Designing a nanobody against a Poribacteria homeodomain protein

The target is a homeodomain phBC6A51-type domain-containing protein from a Poribacteria bacterium, and the sequence used here may be just one domain of it. The site is a helical surface where hydrophobic side chains lie among charged ones, mostly glutamates.

Target sequence: MRRLNTKNILTACEMSFAGKTDTEIATTLETSVSNVSRWRKNPIWIEFEQELITAHKESLLEAHRLATLED

The binder is a 126-residue nanobody (VHH), with the binding loops CDR1, CDR2 and CDR3.

Starting sequence: QVQLQESGGGLVQAGGSLRLSCAASGSNIYTYSVGWYRQAPGKEREFVAGISYLDNTKYADSVKGRFTISRDNAKNTVYLQMNSLKPEDTAVYYCAVYRPTGGGGIDFNPRTASYWGQGTQVTVSS

Computed backbone of the complex, before any changes:
């Protein structure tokens, strides 16, 4: 089950969410672009990306609420 | 959706030790940061210790050197090892999880916790 380091997959997913390319991710984590591509299909990546999306949506809703109050 | 269940609380003499567990179900804990909080009667809920999804840790000053937070992703559980317990540690202890923020920082605010456990009582007698 532990074919890949969970922390590397989480870090790569975070970098991708922040707009980094697979090349940038591979360079930073000292791995190949094809390995990063494979990580994107890993259940750990998929689940973590969904959590990042949910957290981002919650942050945008809070920012909208604060902007409305400031009007 | 994540369900959290604390366990390991109880009555212990001052100077003793307890290990609290926060077992998660419904989702994998390794995608979340996890914090321990405590609340004594008549007081506000206060931060005790936290561990990020990247395993960075943070402790309240009052527990540094006595408490250790750890995570076992295979068991989907976070632990709080409490040593050298004092009567002042008497409280209901809660675990909470935080969705990742994408920044990688370690910042535990009870207002932003996504899910809370039901709590486990810790009583430290003198």
């Amino acid at each position: 089950m532990r074919r890949l380091n969970t922390k590397n997959i989480l870090t790569a997913c975070e970098m991708s969410f922040a707009g980094k390319t697979d090349t940038e991710i591979a360079t930073t984590l000292e791995t190949s672009v094809s390995n990063v591509s494979r990580w994107r299909k890993n259940p750990i990546w998929i689940e973590f990306e969904q959590e990042l999306i949910t957290a981002h949506k919650e942050s945008l809703l809070e920012a909208h609420r604060l902007a409305t109050l400031e009007d | 959706q994540v369900q959290l269940q604390e366990s390991g609380g109880g009555l212990v003499q001052a100077g003793g030790s307890l290990r609290l567990s926060c077992a998660a179900s419904g989702s994998n804990i390794y995608t979340y940061s996890v914090g321990w909080y405590r609340q004594a009667p008549g007081k506000e809920r206060e931060f005790v210790a936290g561990i990020s999804y990247l395993d960075n840790t943070k402790y309240a000053d009052s527990v540094k050197g006595r408490f250790t937070i750890s995570r076992d992703n295979a068991k989907n559980t976070v632990y709080l090892q409490m040593n050298s317990l004092k009567p002042e540690d008497t409280a209901v202890y809660y675990c909470a999880v935080y969705r990742p923020t994408g920044g990688g920082g370690i910042d535990f605010n009870p207002r932003t916790a996504s899910y809370w456990g039901q709590g486990t009582q810790v009583t430290v007698s003198s």

All structures and binding changes described here come from computation, not from experiment. A script makes each candidate by introducing replacements into the template, the best design so far, and the candidate is then compared with that template. Replacements are always in the nanobody, and numbering runs sequentially along each chain instead of following an antibody scheme.

1. The first candidate combines Y30F and T31I in CDR1 with L54R in CDR2. The starting design cannot be placed reliably on the target, so the old residues have no known partners. The candidate ranks higher and becomes the template. F30 now rests against target T6 and I44, I31 against target E47 and F48, and R54 forms a salt bridge with target E14. Shedding hydroxyl groups plausibly suits the hydrophobic patch around I44 and F48, while arginine complements a glutamate, but the credit cannot be divided among the three.

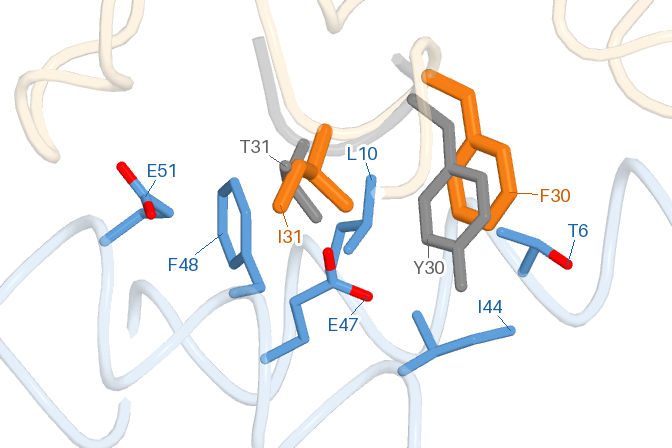
T31I and Y30F near target T6, L10, I44, E47, F48 and E51, with old side chains in gray, new ones in orange and target residues in blue. Here and below, any dashes link polar atoms that lie close in one sampled model; the description keeps to bonds found in a majority of the models.

2. P100F changes a CDR3 proline that nestles against target F48, E51 and L52. The result is a far poorer predicted binder, with no dependable binding geometry. Phenylalanine is also hydrophobic, but it may be too large for this spot, and it lacks the ring closure by which proline restrains the backbone.

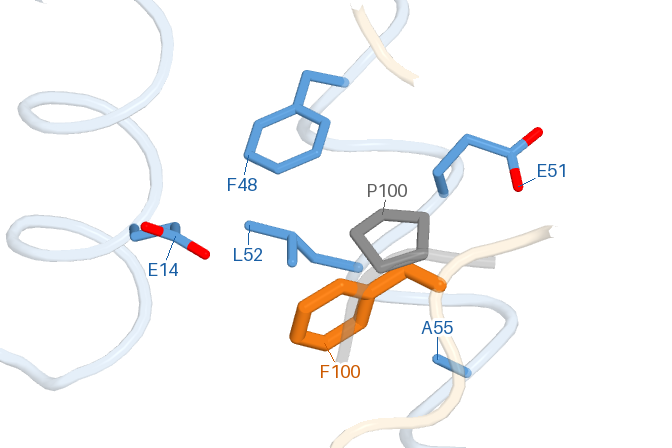
P100F beside target E14, F48, E51, L52 and A55.

3. G104N adds a side chain farther along CDR3, where the glycine has no consistent contact with the target. The replacement is predicted to be tolerated, ranking about level with the template, and is not carried forward. The asparagine finds no lasting partner either, which probably explains why so little changes.

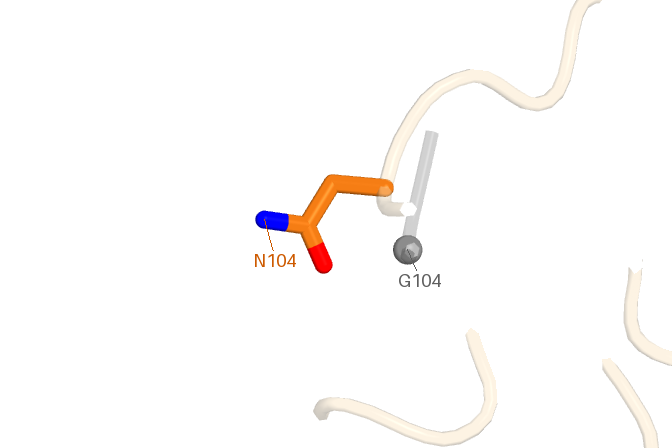
G104N, with no target residue close enough to be drawn.

4. F30L, I31K and R99N arrive together. In the template, F30 touches target T6 and I44, and I31 touches target E47 and F48. R99, in CDR3, forms salt bridges with target E51 and E58 and lies along target T54 and A55. This candidate ranks far lower, and its position on the target becomes uncertain. Leucine offers less surface, lysine brings charge to a partly hydrophobic patch, and asparagine has neither the reach nor the charge of arginine. Any of these could be responsible.

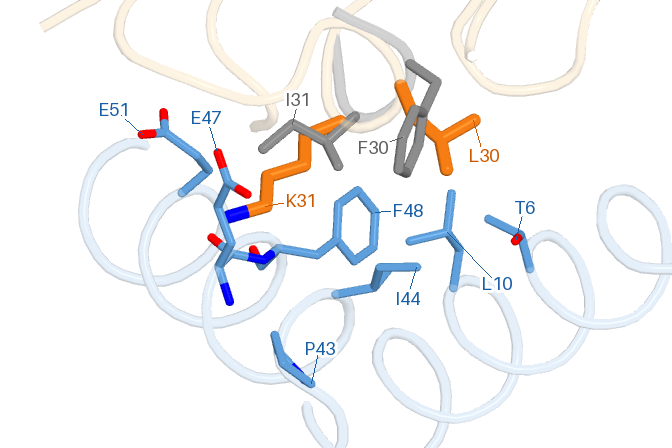
I31K and F30L, laid onto the template's pose, near target T6, L10, P43, I44, E47, F48 and E51.

5. F30W enlarges the aromatic ring that sits against target T6 and I44. On its own, this change is predicted to be damaging, and the model no longer settles on a docked arrangement. The space may accommodate a phenyl ring more easily than the wider indole of tryptophan.

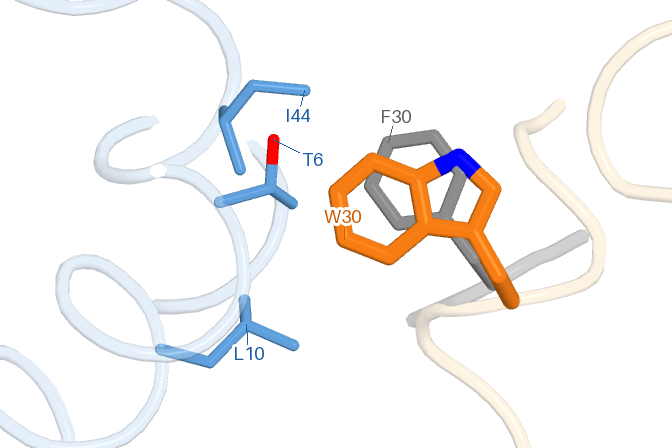
F30W next to target T6, L10 and I44.

6. Next come I31L, Y53R and R54L. I31 contacts target E47 and F48. In CDR2, Y53 hydrogen-bonds to target E14 and leans on both E14 and F48, while R54 pairs with the charge of E14. The combination ranks lower and gives no trustworthy complex. In effect, the arginine moves over by one position at the expense of an aromatic ring. Those may not be interchangeable, although the altered branching at position 31 could matter too.

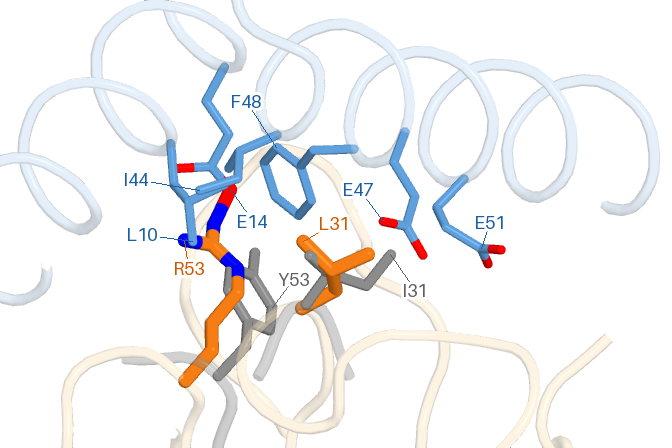
I31L and Y53R among target L10, E14, I44, E47, F48 and E51.

7. S27A, Y53R and P100D touch all three loops. S27 hydrogen-bonds to target E47, Y53 engages target E14 and F48, and P100 meets target F48, E51 and L52. The candidate is a much poorer predicted binder, and where it would sit is unclear. Alanine cannot make the serine's side-chain hydrogen bond, and both residues next to target F48 become charged. Aspartate seems especially ill suited to a neighborhood rich in glutamates, but its effect is not isolated.

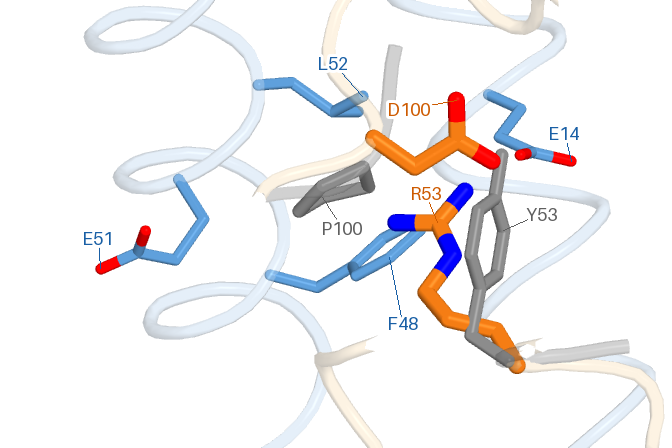
Y53R and P100D, superimposed on the template's pose, with target E14, F48, E51 and L52.

8. D55Y replaces the CDR2 aspartate that forms a salt bridge with target K7. The ranking falls sharply, and the model loses its confidence in the placement. Tyrosine is neutral and much bulkier, so the likely cost is the charge pair, perhaps with crowding as well. Even a largely acidic site can have a corner that calls for a negative partner.

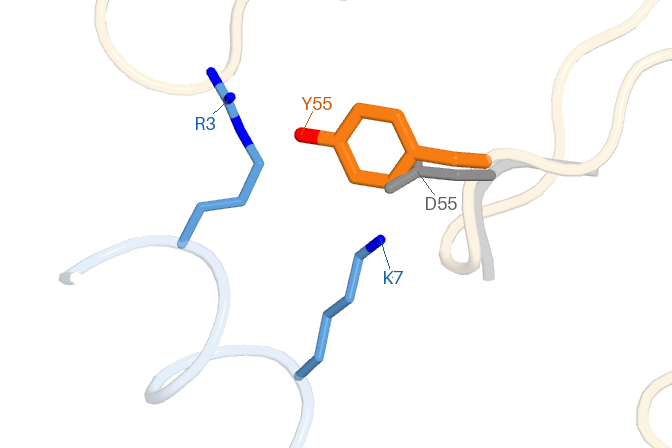
D55Y, placed on the template's pose, near target R3 and K7.

9. N28S shortens a CDR1 residue that lies against target E47 and hydrogen-bonds to it, partly through backbone atoms. This makes a poorer predicted binder. Serine preserves the hydrogen bonding but loses the close packing against E47, which suggests that surface contact matters here in its own right.

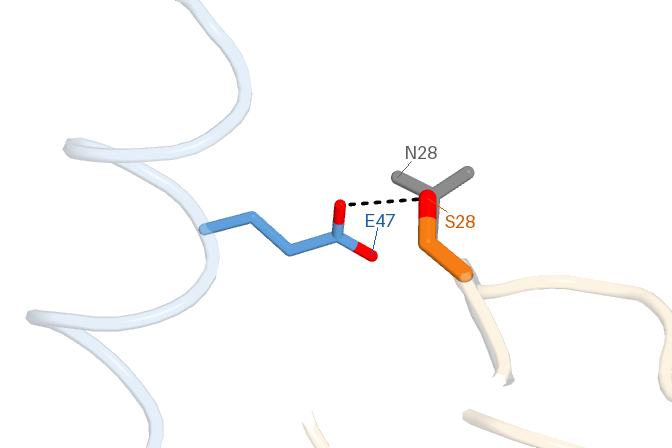
N28S alongside target E47.

10. This candidate carries R54K, P100H and G102Q. R54 is the salt-bridge partner of target E14, P100 fits against target F48, E51 and L52, and G102 only grazes target E14 and L52. Together the replacements are predicted to be very damaging, leaving no reliable picture of the complex. Lysine keeps the positive charge, though with shorter reach. The loss of P100 is a reasonable suspect given candidate 2, but the other changes cannot be cleared.

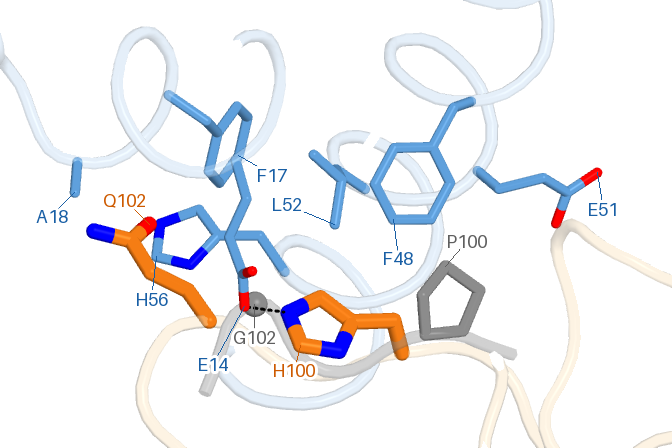
P100H and G102Q with target E14, F17, A18, F48, E51, L52 and H56.

11. N28G removes the side chain that packs against and hydrogen-bonds to target E47. The candidate ranks far lower and cannot be docked with confidence. Glycine offers even less surface than serine and may also loosen the loop, which would account for the steeper fall.

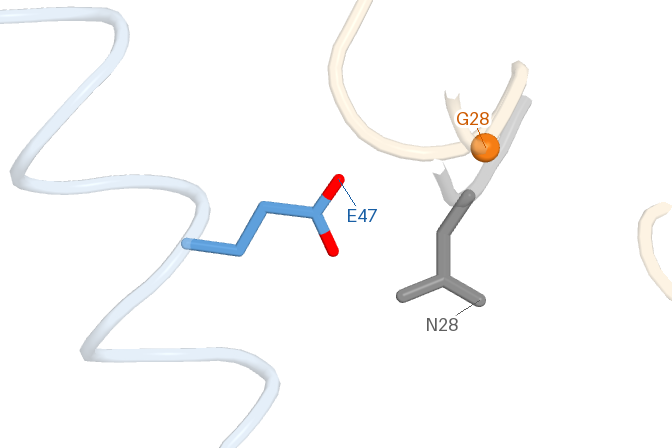
N28G beside target E47.

12. S27Y, I31R and Y53N alter the serine that hydrogen-bonds to target E47, the isoleucine against target E47 and F48, and the tyrosine against target E14 and F48. A far poorer predicted binder results, with an unresolved orientation. Although arginine might seem a match for nearby glutamates, the changes at 31 and 53 both strip hydrophobic cover from F48. That is one possible cause, and added bulk at 27 is another.

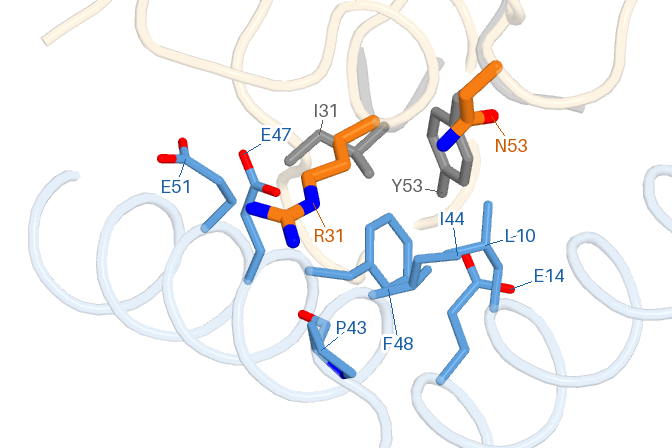
I31R and Y53N, overlaid on the template's pose, with target L10, E14, P43, I44, E47, F48 and E51.

13. N28Y puts an aromatic ring in place of the asparagine that hydrogen-bonds to and lies against target E47. The candidate ranks far higher and becomes the new template. Y28 does without the asparagine's hydrogen bonds, but stays against E47 and extends to target I44. Across glycine, serine, asparagine and tyrosine, the ranking rises with side-chain size, so covering this part of the helix appears to count for more than hydrogen bonding.

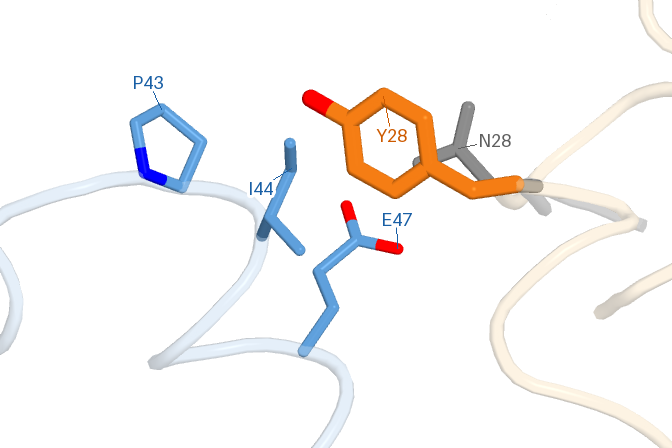
N28Y near target P43, I44 and E47.

14. S52T, Y53W and G102L are made on the template that now carries Y28. S52 has no regular partner on the target, Y53 hydrogen-bonds to target E14 and contacts E14 and F48, and G102 just brushes target E14 and L52. The set is predicted to be advantageous, and all three replacements join the template. W53 gives up the hydrogen bond but spans target L10, E14 and F48, while L102 reaches target F17 and A18. T52 remains out of steady contact. Broader hydrophobic coverage is the likely benefit, though no replacement is tested alone.

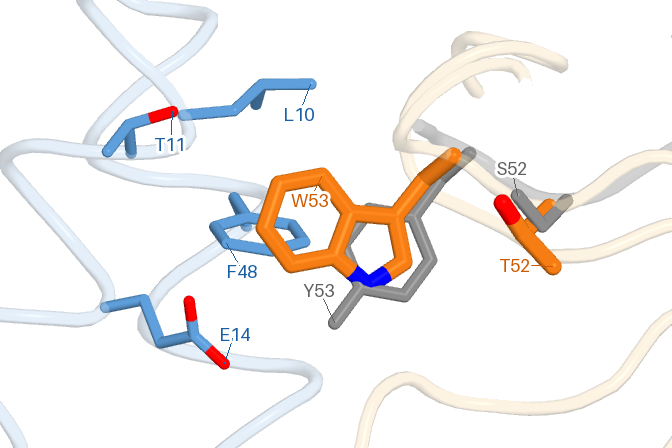
Y53W and S52T with target L10, T11, E14 and F48.

15. R99H swaps out the arginine that bridges target E51 and E58 and runs past target T54 and A55. It is predicted to be severely damaging. Histidine still touches T54 and A55 and hydrogen-bonds to E51, but the salt bridges vanish, and L102 loses contact with target A18. Being shorter and mostly uncharged at neutral pH, histidine probably cannot serve both glutamates as arginine does.

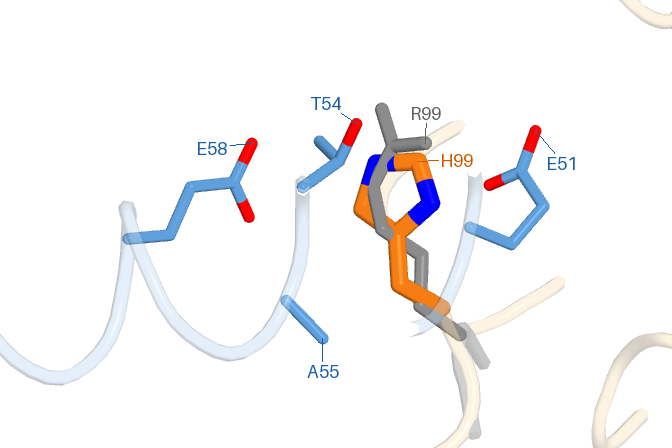
R99H facing target E51, T54, A55 and E58.

16. F30Y, I31V and Y32N change consecutive CDR1 residues. F30 contacts target T6 and I44, I31 contacts target E47 and F48, and Y32 both hydrogen-bonds to and rests on target E51. The candidate ranks far below the template, without a convincing bound arrangement. Position 30 gains a hydroxyl while 31 and 32 shrink, so the loop may no longer fit the helix closely. The individual costs are unknown.

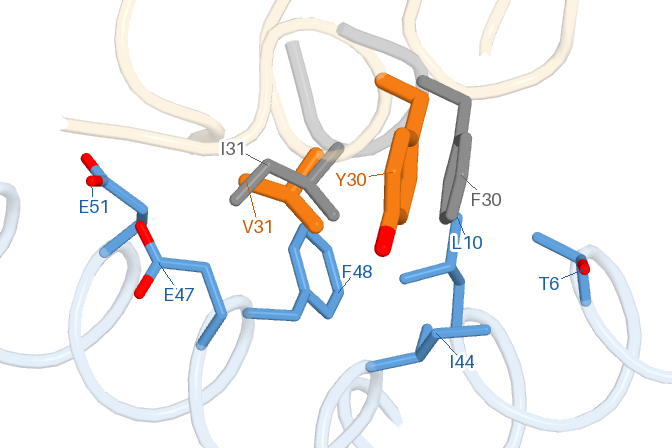
I31V and F30Y near target T6, L10, I44, E47, F48 and E51.

17. S27R, F30Y and P100D replace the serine bonded to target E47, the phenylalanine against target T6 and I44, and the proline against target F48, E51 and L52. This is a much poorer predicted binder. R27 gains a hydrogen bond to target Q50 and a salt bridge with target E51, and Y30 keeps the contacts of F30. Y28 even adds contact with target P43 and a backbone hydrogen bond to target E47. However, D100, while still touching F48 and L52, brings its negative charge close to target E14. W53 loses contact with that glutamate, and L102 with target A18. Repulsion and loss of the proline plausibly outweigh the gains, although the replacements are not separated.

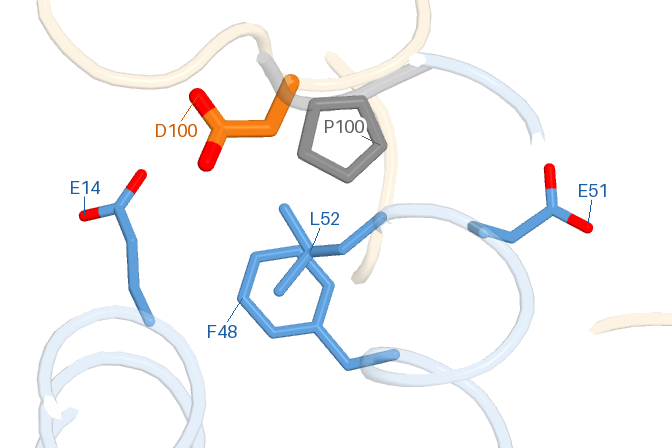
P100D among target E14, F48, E51 and L52.

The best design overall is candidate 14, carrying N28Y, Y30F, T31I, S52T, Y53W, L54R and G102L. It ranks far higher than the starting nanobody, and its predicted interface is of moderate confidence.

Final sequence: QVQLQESGGGLVQAGGSLRLSCAASGSYIFIYSVGWYRQAPGKEREFVAGITWRDNTKYADSVKGRFTISRDNAKNTVYLQMNSLKPEDTAVYYCAVYRPTLGGGIDFNPRTASYWGQGTQVTVSS

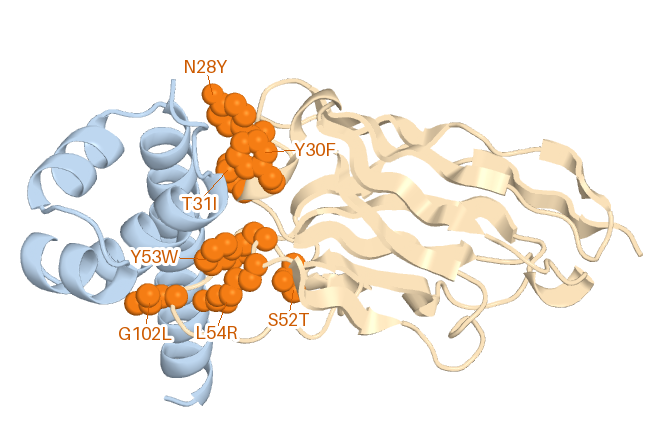
The whole final complex, with the target in pale blue, the nanobody in pale orange and side chains that differ from the start as orange spheres.

For this target, the predictions favor well-fitted hydrophobic contacts combined with matched charges. In CDR1, they favor a large ring at 28 over target I44 and E47, phenylalanine at 30 against target T6 and I44, and isoleucine at 31 beside target F48. Nanobody S27 and Y32 add hydrogen bonds to target E47 and E51, respectively. The other loops extend the hydrophobic surface, with W53 over target L10 and F48, the compact P100 against target F48 and L52, and L102 on target F17 and A18. The preferences at 27, 31, 32, 53 and 102 rest only on combined replacements.

Among the charged positions, the predictions favor arginine at 99 for target E51 and E58, aspartate at 55 for target K7 and, less directly tested, arginine at 54 for target E14. They argue against shrinking position 28, enlarging 30 to tryptophan, or giving up the charges at 55 and 99. P100 is best kept, since every candidate that replaces it ranks far lower, and an acidic residue there risks repelling target E14.